Reading a nanobody interface on a Hymenobacter HPt domain

The starting design is a nanobody that sits across a mostly helical face of an HPt domain-containing protein from Hymenobacter coccineus, using all three CDRs and part of its framework. Every structure and binding change here is computed, not measured.

Target: MARRAPSVAPPRPGPLYDLSAVRQMVGDNESFVRHLVGVFCTSTPPILEALRQALAQADWPALADAAHHLKSSLYGMGVAPLFDAIRELEACEAQSLTPARAAWLVGEITAVTAEVMASLAQAFPGV

Starting nanobody: DVQLQASGGGSVQAGGSLRLSCVASQNLDDFFVMGWYRQVPGSQRERVALITSSYIHYAGSVEGRFTISRDNAKNSIYLQMNNLKPEDSAVYYCRALNRNTYWGQGTQVTVSS

Co-folded model of the target and the binder:
């Protein structure tokens, strides 16, 4: 049986996300954990589209702004594989990123975030 | 480092109102979740209200009486507390989540019968 995992990258050593900080904050309120997961999954696709559009238009301030908005939810959801990538992208002007580097970062962020959302949908059906 | 400064506590008669403020040392967009907790001496801190950019949750004991809000321009969240009861007397704390969780200093709320 073929696995439906993304074919963009090899399996990562460790979790794609970590909800422990969220759970520490909300305690045993599983309904609020589910709501935060829902907020992440609903708000992320428009932000990813904003990254893609800013990149296509070479609009570096817009790219940095979209990265900044995504960073807080990636941090809160413990998406450690993307912590360095999202900070680098947010600092695209200060770091003088080449268009090729920025494109690679947007691609990686998009692919890993898609894996996260797919995994969350399985862990929290109905979200 | 993240610093949260809560204020606005005080003494009020039952049925009165108070508004708490919590100022963060950085933009609120840096936090995934923020909120208010309260503690009565000898007990654990209990969750009162949580807020994100698009979602709010209240403890059942305060729903309909308290309103949490945020003002990104002032790096602040607020707790409007109406129809206060003696049971609401506590030290109130704000809390924020990014990669870690952070507590603010407490502000005392005292509601007399």
């Amino acid at each position: 049986m073929a696995r439906r995992a993304p074919s963009v990258a090899p399996p990562r050593p460790g979790p794609l996300y970590d909800l422990s900080a969220v759970r520490q904050m909300v305690g045993d309120n599983e309904s609020f954990v589910r709501h935060l997961v829902g907020v992440f999954c609903t708000s992320t696709p428009p932000i990813l589209e904003a990254l893609r559009q800013a990149l296509a238009q070479a609009d570096w301030p817009a790219l940095a702004d979209a990265a900044h908005h995504l960073k807080s939810s990636l941090y809160g959801m413990g998406v450690a594989p993307l912590f360095d990538a999202i900070r680098e992208l947010e600092a695209c002007e200060a770091q003088s990123l080449t268009p090729a580097r920025a494109a690679w970062l947007v691609g990686e962020i998009t692919a890993v975030t898609a894996e996260v959302m797919a995994s969350l949908a399985q862990a929290f059906p109905g979200v | 480092d993240v610093q949260l400064q809560a204020s606005g506590g005080g003494s009020v008669q039952a049925g009165g109102s108070l508004r708490l403020s919590c100022v963060a040392s950085q933009n609120l967009d840096d936090f995934f979740v923020m909120g208010w907790y309260r503690q009565v001496p000898g007990s654990q801190r209990e969750r009162v209200a949580l807020i994100t950019s698009s979602y709010i949750h209240y403890a059942g004991s305060v729903e309909g009486r308290f309103t949490i809000s945020r003002d990104n321009a002032k790096n602040s969240i607020y707790l409007q507390m109406n129809n206060l009861k003696p049971e609401d007397s506590a030290v109130y704390y704000c809390r924020a989540l990014n990669r870690n969780t952070y507590w603010g200093q407490g502000t005392q709320v005292t509601v007399s019968s």

Numbering runs sequentially along each chain, with no antibody scheme. Nanobody V33, L50, R95 and L97 surround target M25, while framework Y37 and R47 hydrogen-bond to the nearby target backbone. CDR2 covers target F32 and H35, and the nanobody's own F32 lies against target V22, L36, S73, G76 and M77. All replacements are in the nanobody, and each mutant is built from and compared with the incumbent, the best design so far.

The first mutant pairs D29N in CDR1 with R99V in CDR3. D29 makes a backbone hydrogen bond to target S72, and R99 rests on target Y75 and F83, near the like-charged R87. Predicted binding is weaker. N29 bonds to target H68, while V99 keeps only F83, so lost packing may outweigh any relief of repulsion.

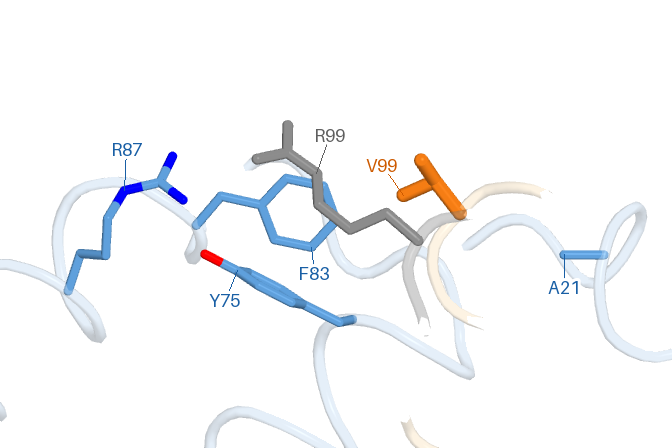
R99V beside target Y75, F83 and R87, with the old side chain gray, the new one orange and the target blue. Here and below, any dashes link polar atoms that lie close in one sampled model; the text counts only contacts that most of the models share.

Next come D29I and D30N, with Y55F in CDR2. D29 bonds to target S72, D30 grazes H68 and S72, and Y55 lies on target F32 and H35, hydrogen-bonding to the latter. Predicted affinity falls. Both new CDR1 residues engage target H68, but F55 trades target F32 for V39 and lacks the hydroxyl that bonded to H35, possibly part of the cost.

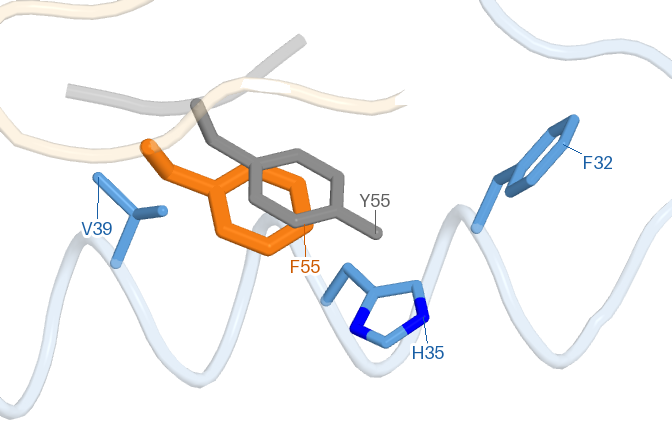
Y55F with target F32, H35 and V39.

M34L changes a CDR1 residue that only brushes target M25. It is predicted to be harmless but no improvement, so the starting design stays. Leucine is just as peripheral, which probably explains the indifference.

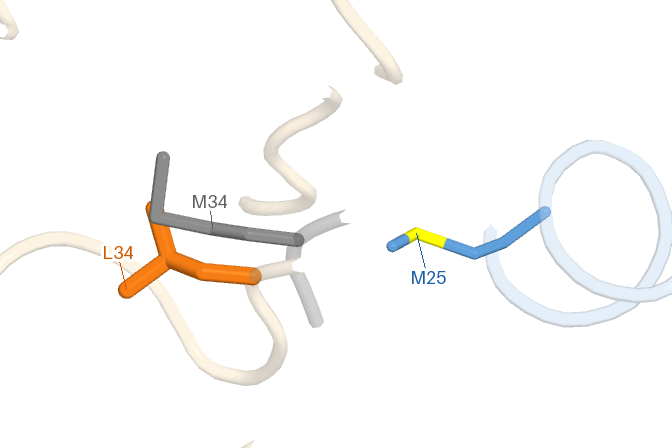
M34L near target M25.

S54A removes a CDR2 hydroxyl from a residue in marginal contact with target V39. Predicted binding is much weaker. A54 has no lasting contact, and nanobody R47 comes away from target V26, but these small changes hardly explain so large a loss.

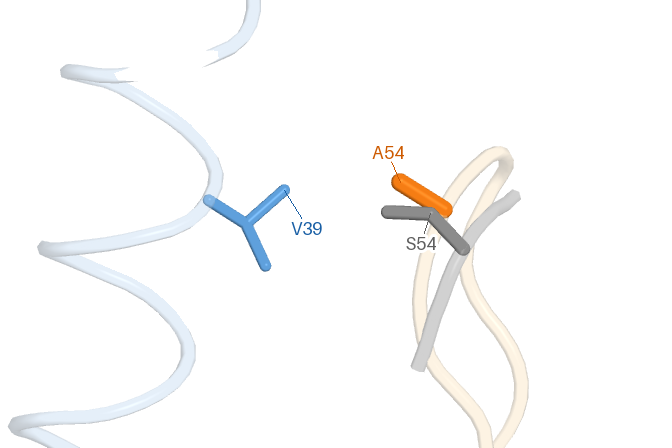
S54A near target V39.

V33L enlarges a CDR1 side chain lying against target M25 and L36. Predicted affinity rises sharply, and this mutant becomes the incumbent. L33 keeps only M25, but nanobody D30 gains a salt bridge to target K71, nanobody F32 reaches S72, and T101 meets M25. The benefit may come from the surrounding interface resettling.

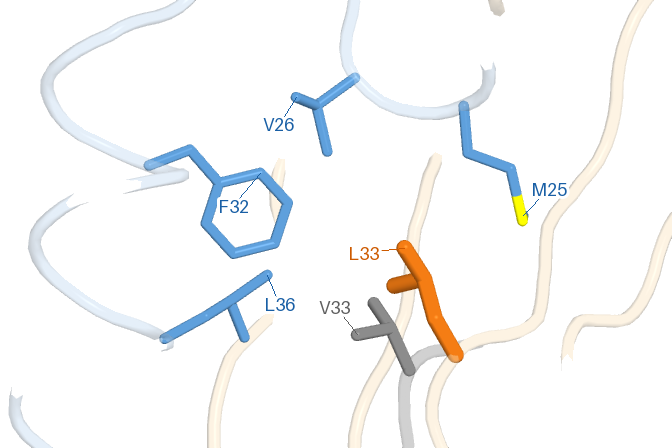
V33L among target M25, V26, F32 and L36.

L33D and Y55Q together change the residue on target M25 and the ring on target F32 and H35. The pair is predicted to be very damaging, and no reliable binding arrangement emerges. Burying a carboxylate against methionine is a plausible cause, although the glutamine may contribute.

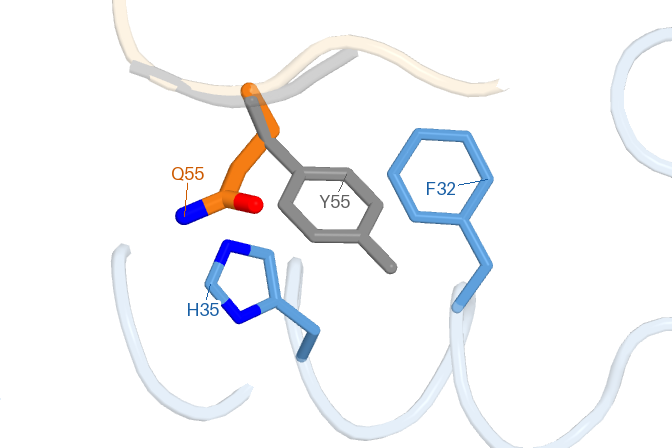
Y55Q overlaid on the incumbent's pose, with target F32 and H35.

F32M and L33I alter adjacent CDR1 residues. Nanobody F32 spans target V22, L36, S72, S73, G76 and M77, while L33 touches M25. Predicted binding is stronger, and both replacements carry forward. M32 keeps target S73, G76 and M77, I33 touches M25 and L36, and nanobody T52 meets target F32, though the K71 salt bridge goes. A flexible chain beside a branched one may fit this hydrophobic surface better.

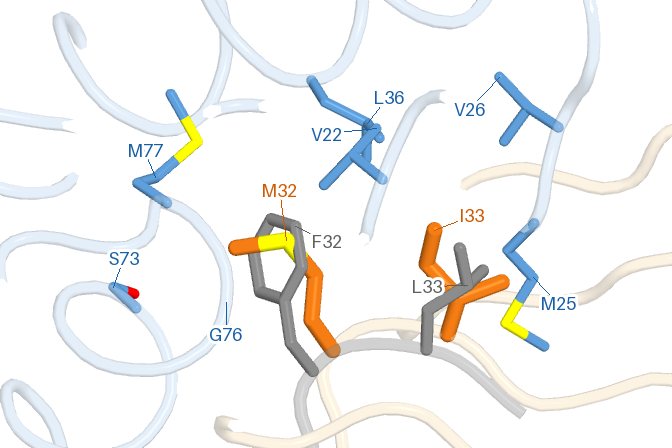
F32M and L33I facing target V22, M25, L36, S73, G76 and M77.

Y55R puts a charged side chain where tyrosine covers target F32 and H35. Predicted affinity is essentially unchanged, and the incumbent stays. Arginine keeps both contacts, probably because its long stem and flat tip can stand in for a ring.

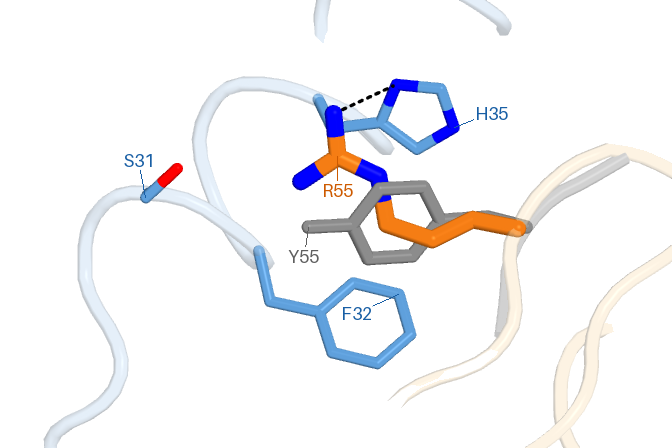
Y55R with target S31, F32 and H35.

S54T adds a methyl group to a serine that skims target H35 and V39. The replacement is predicted to be tolerated, without displacing the incumbent. T54 hydrogen-bonds to H35, a bond that may be worth little more than one to water.

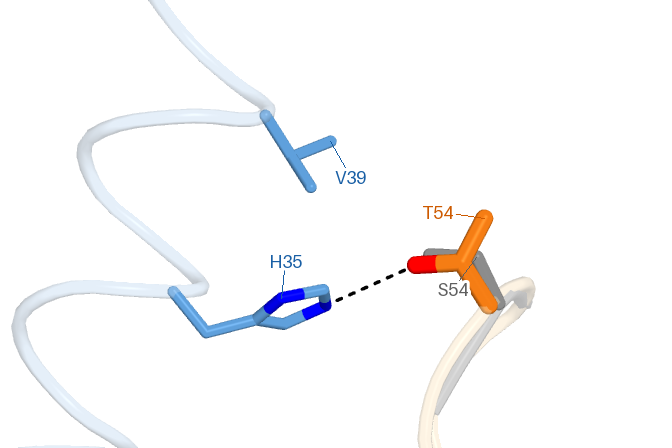
S54T beside target H35 and V39.

Another mutant combines I33L, at target M25 and L36, with Y55R, at target F32 and H35. Predicted binding holds level, so neither is kept. L33 exchanges target L36 for F32, and R55 adds a hydrogen bond to target S31. In this setting, either isomer seems adequate at position 33.

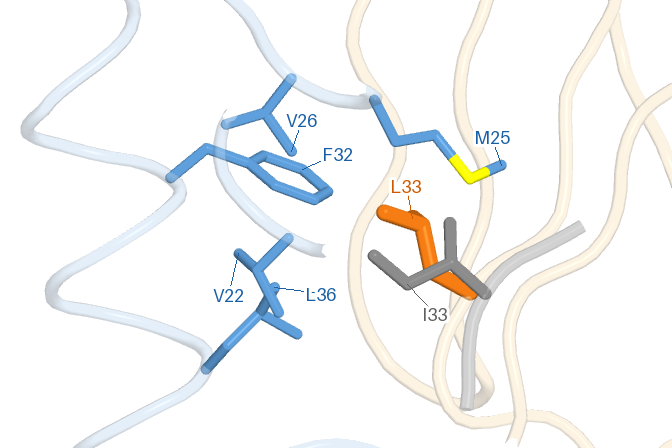
I33L among target V22, M25, V26, F32 and L36.

D29E lengthens the acidic residue that bonds to target S72. Predicted affinity barely moves, and D29 stays. The bond survives, presumably because a backbone interaction depends little on side-chain length.

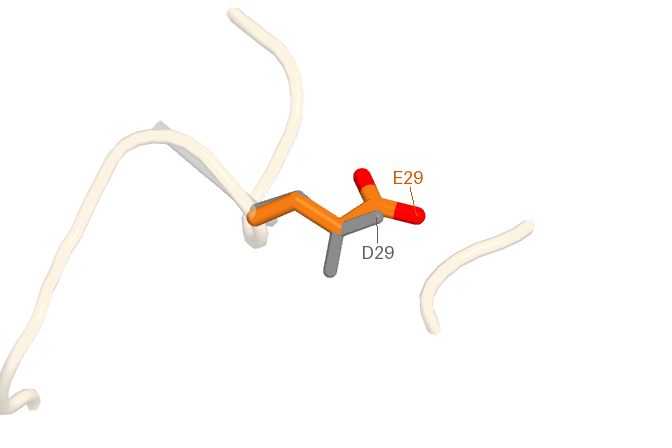
D29E, with no target residue close enough to draw.

M32L puts a branched side chain where methionine meets target S73, G76 and M77. This is predicted to be harmless, leaving the incumbent in place. Leucine touches target L36 and G76, apparently an even trade.

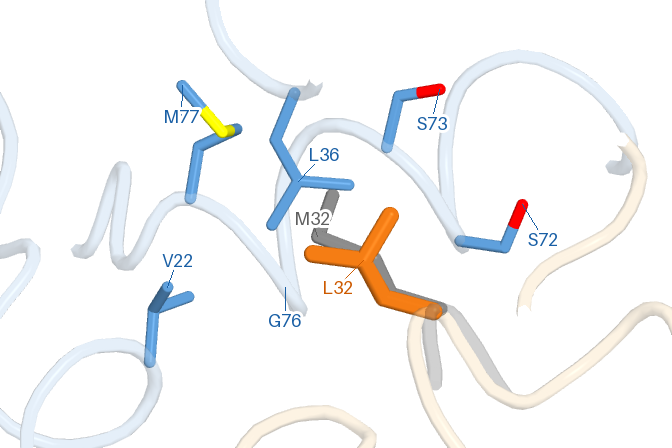
M32L with target L36, S73, G76 and M77.

R95K, A96V and L97V rewrite a stretch of CDR3. R95 leans on target M25, A96 scarcely reaches it, and L97 covers target A21 and V22. Predicted affinity decreases steeply, and the nanobody cannot be placed with confidence. Shorter contact residues or adjacent beta-branched valines could disturb the loop's fit, but their effects cannot be separated.

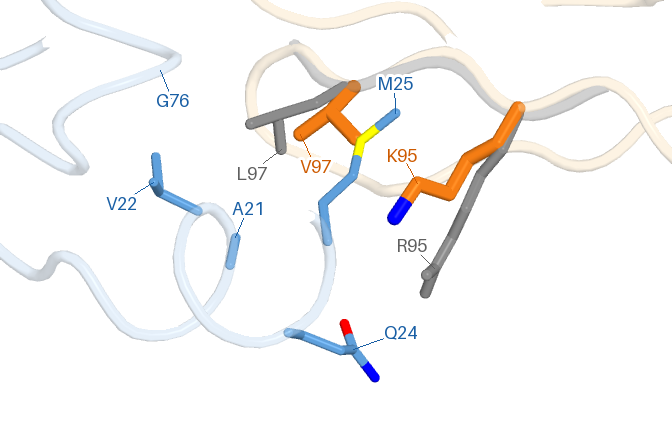
L97V and R95K overlaid on the incumbent's pose, with target A21, V22, Q24 and M25.

D30Y, T52V and R95L involve all three CDRs. D30 currently hydrogen-bonds to target H68, T52 touches target F32, and R95 touches M25. The combination is predicted to be very harmful and yields no dependable complex. Each replacement removes a charge or hydroxyl. Losing R95 is shared with the previous mutant, which makes it a suspect without proving the case.

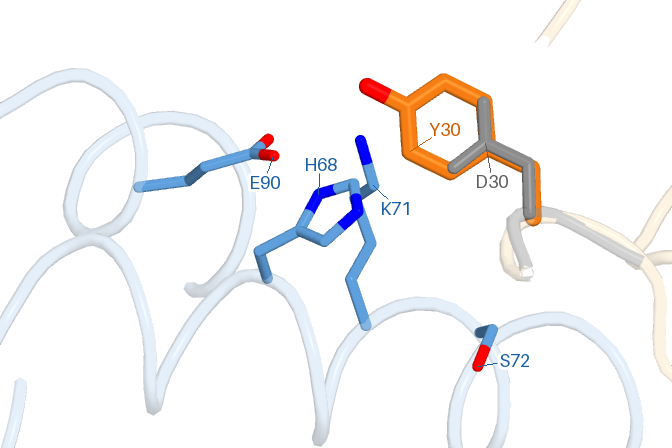
D30Y overlaid on the incumbent's pose, with target H68, K71, S72 and E90.

S54T and Y55R now return together, alongside N98G in CDR3. S54 skims target H35 and V39, Y55 covers target F32 and H35, and N98 brushes Y75 and G76. Predicted affinity increases, making this the incumbent. T54 bonds to H35 and sits against V39, R55 keeps the tyrosine's partners, and G98 remains peripheral. Nanobody D30 regains target K71, I33 reaches V22, and L97 recovers M25. Glycine may let CDR3 settle, but it is never tested alone, and the individually neutral CDR2 replacements could also cooperate.

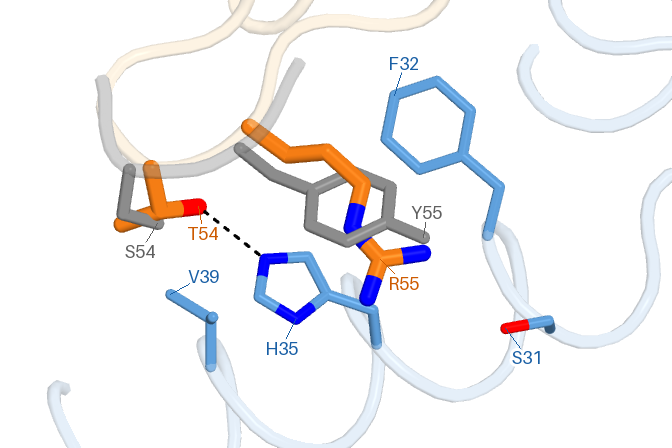
Y55R and S54T with target S31, F32, H35 and V39.

L50F and H57L in CDR2 come with R99D. L50 touches target M25, V26 and F32, and H57 also meets that F32. R99 lies on target Y75 and F83 and here forms a salt bridge with D84. Predicted binding is far weaker. F50 retains only M25, L57 adds target N29, and D99 keeps only Y75. Crowding at position 50 and charge reversal near D84 are both plausible costs.

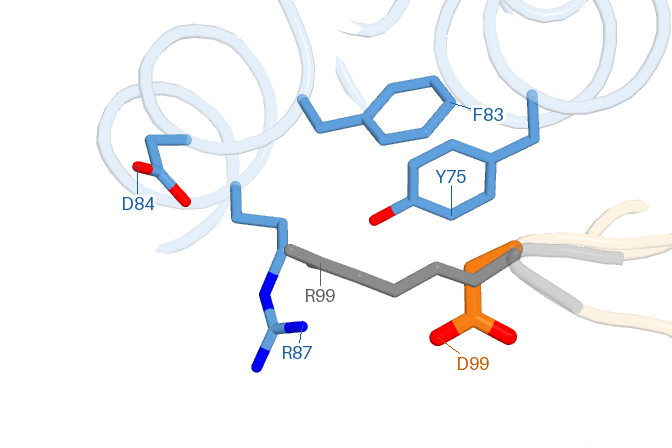
R99D beside target Y75, F83, D84 and R87.

I33V trims the residue on target V22, M25 and L36, while T52W enlarges the one on target F32 and L36. Predicted affinity falls a long way. V33 loses V22, and although W52 reaches target H35, nanobody T54 loses both H35 and V39. The indole may be displacing its neighbor while valine underfills its site.

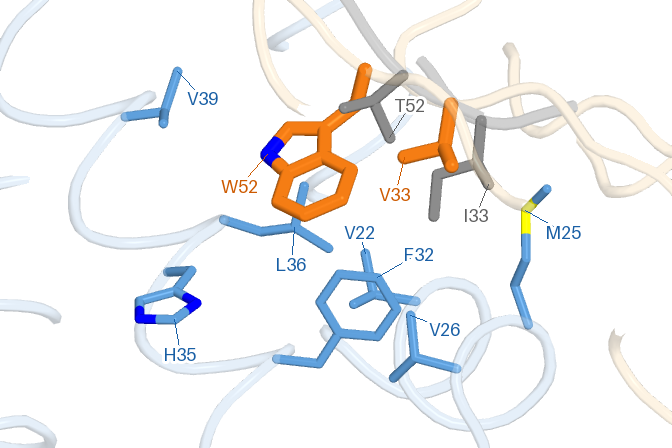
I33V and T52W with target V22, M25, F32, H35, L36 and V39.

L97R introduces a charge where leucine contacts target A21, V22, M25 and G76. It is predicted to be severely damaging, leaving no trustworthy pose. This largely nonpolar patch probably offers arginine neither room nor a compensating charge.

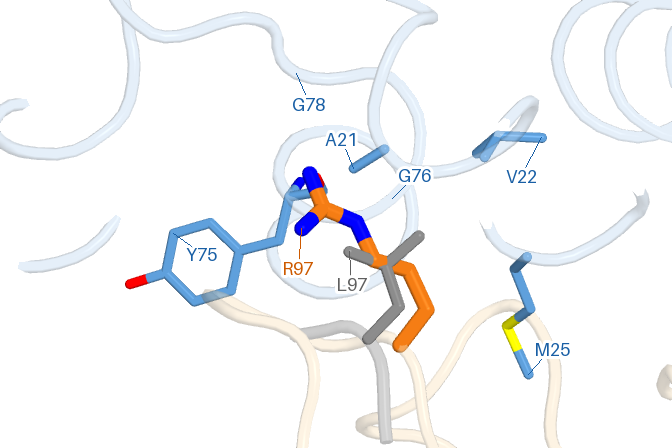
L97R overlaid on the incumbent's pose, with target A21, V22, M25 and G76.

The best design overall carries F32M, V33I, S54T, Y55R and N98G. Its modelled interface is confident, and its predicted binding is much stronger than the starting design's.

Final nanobody: DVQLQASGGGSVQAGGSLRLSCVASQNLDDFMIMGWYRQVPGSQRERVALITSTRIHYAGSVEGRFTISRDNAKNSIYLQMNNLKPEDSAVYYCRALGRNTYWGQGTQVTVSS

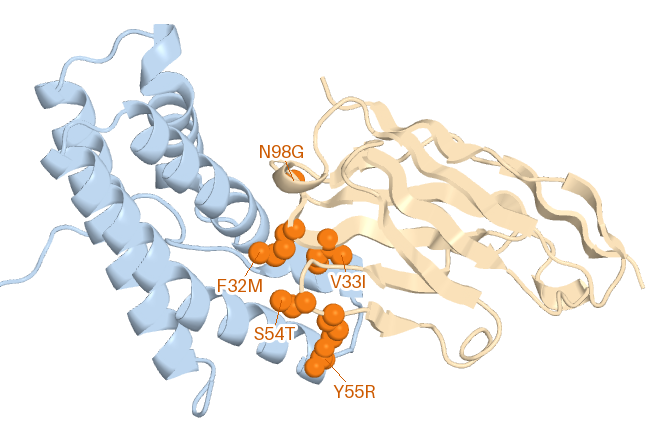
The final complex, with the target pale blue, the nanobody pale orange and the side chains that differ from the start as orange spheres.

The predictions favor a binder that wraps target M25 and its hydrophobic neighbors in medium-sized aliphatic side chains: isoleucine or leucine at nanobody position 33, methionine or leucine at 32, and the retained leucines at 50 and 97. Framework Y37 and R47 supply hydrogen bonds to the target backbone, and R95 is best left alone, though it is only ever changed in combination.

Over target F32, H35 and V39, they favor a small residue at nanobody position 52, serine or threonine at 54, and tyrosine or arginine at 55. At the rim, the best design pairs nanobody D30 with target K71 and R99 with target D84, with glycine at 98. The clearest things to avoid are arginine at 97 and alanine at 54. Combined replacements also argue, less directly, against aspartate at 33 or 99 and bulky aromatics at 50 or 52.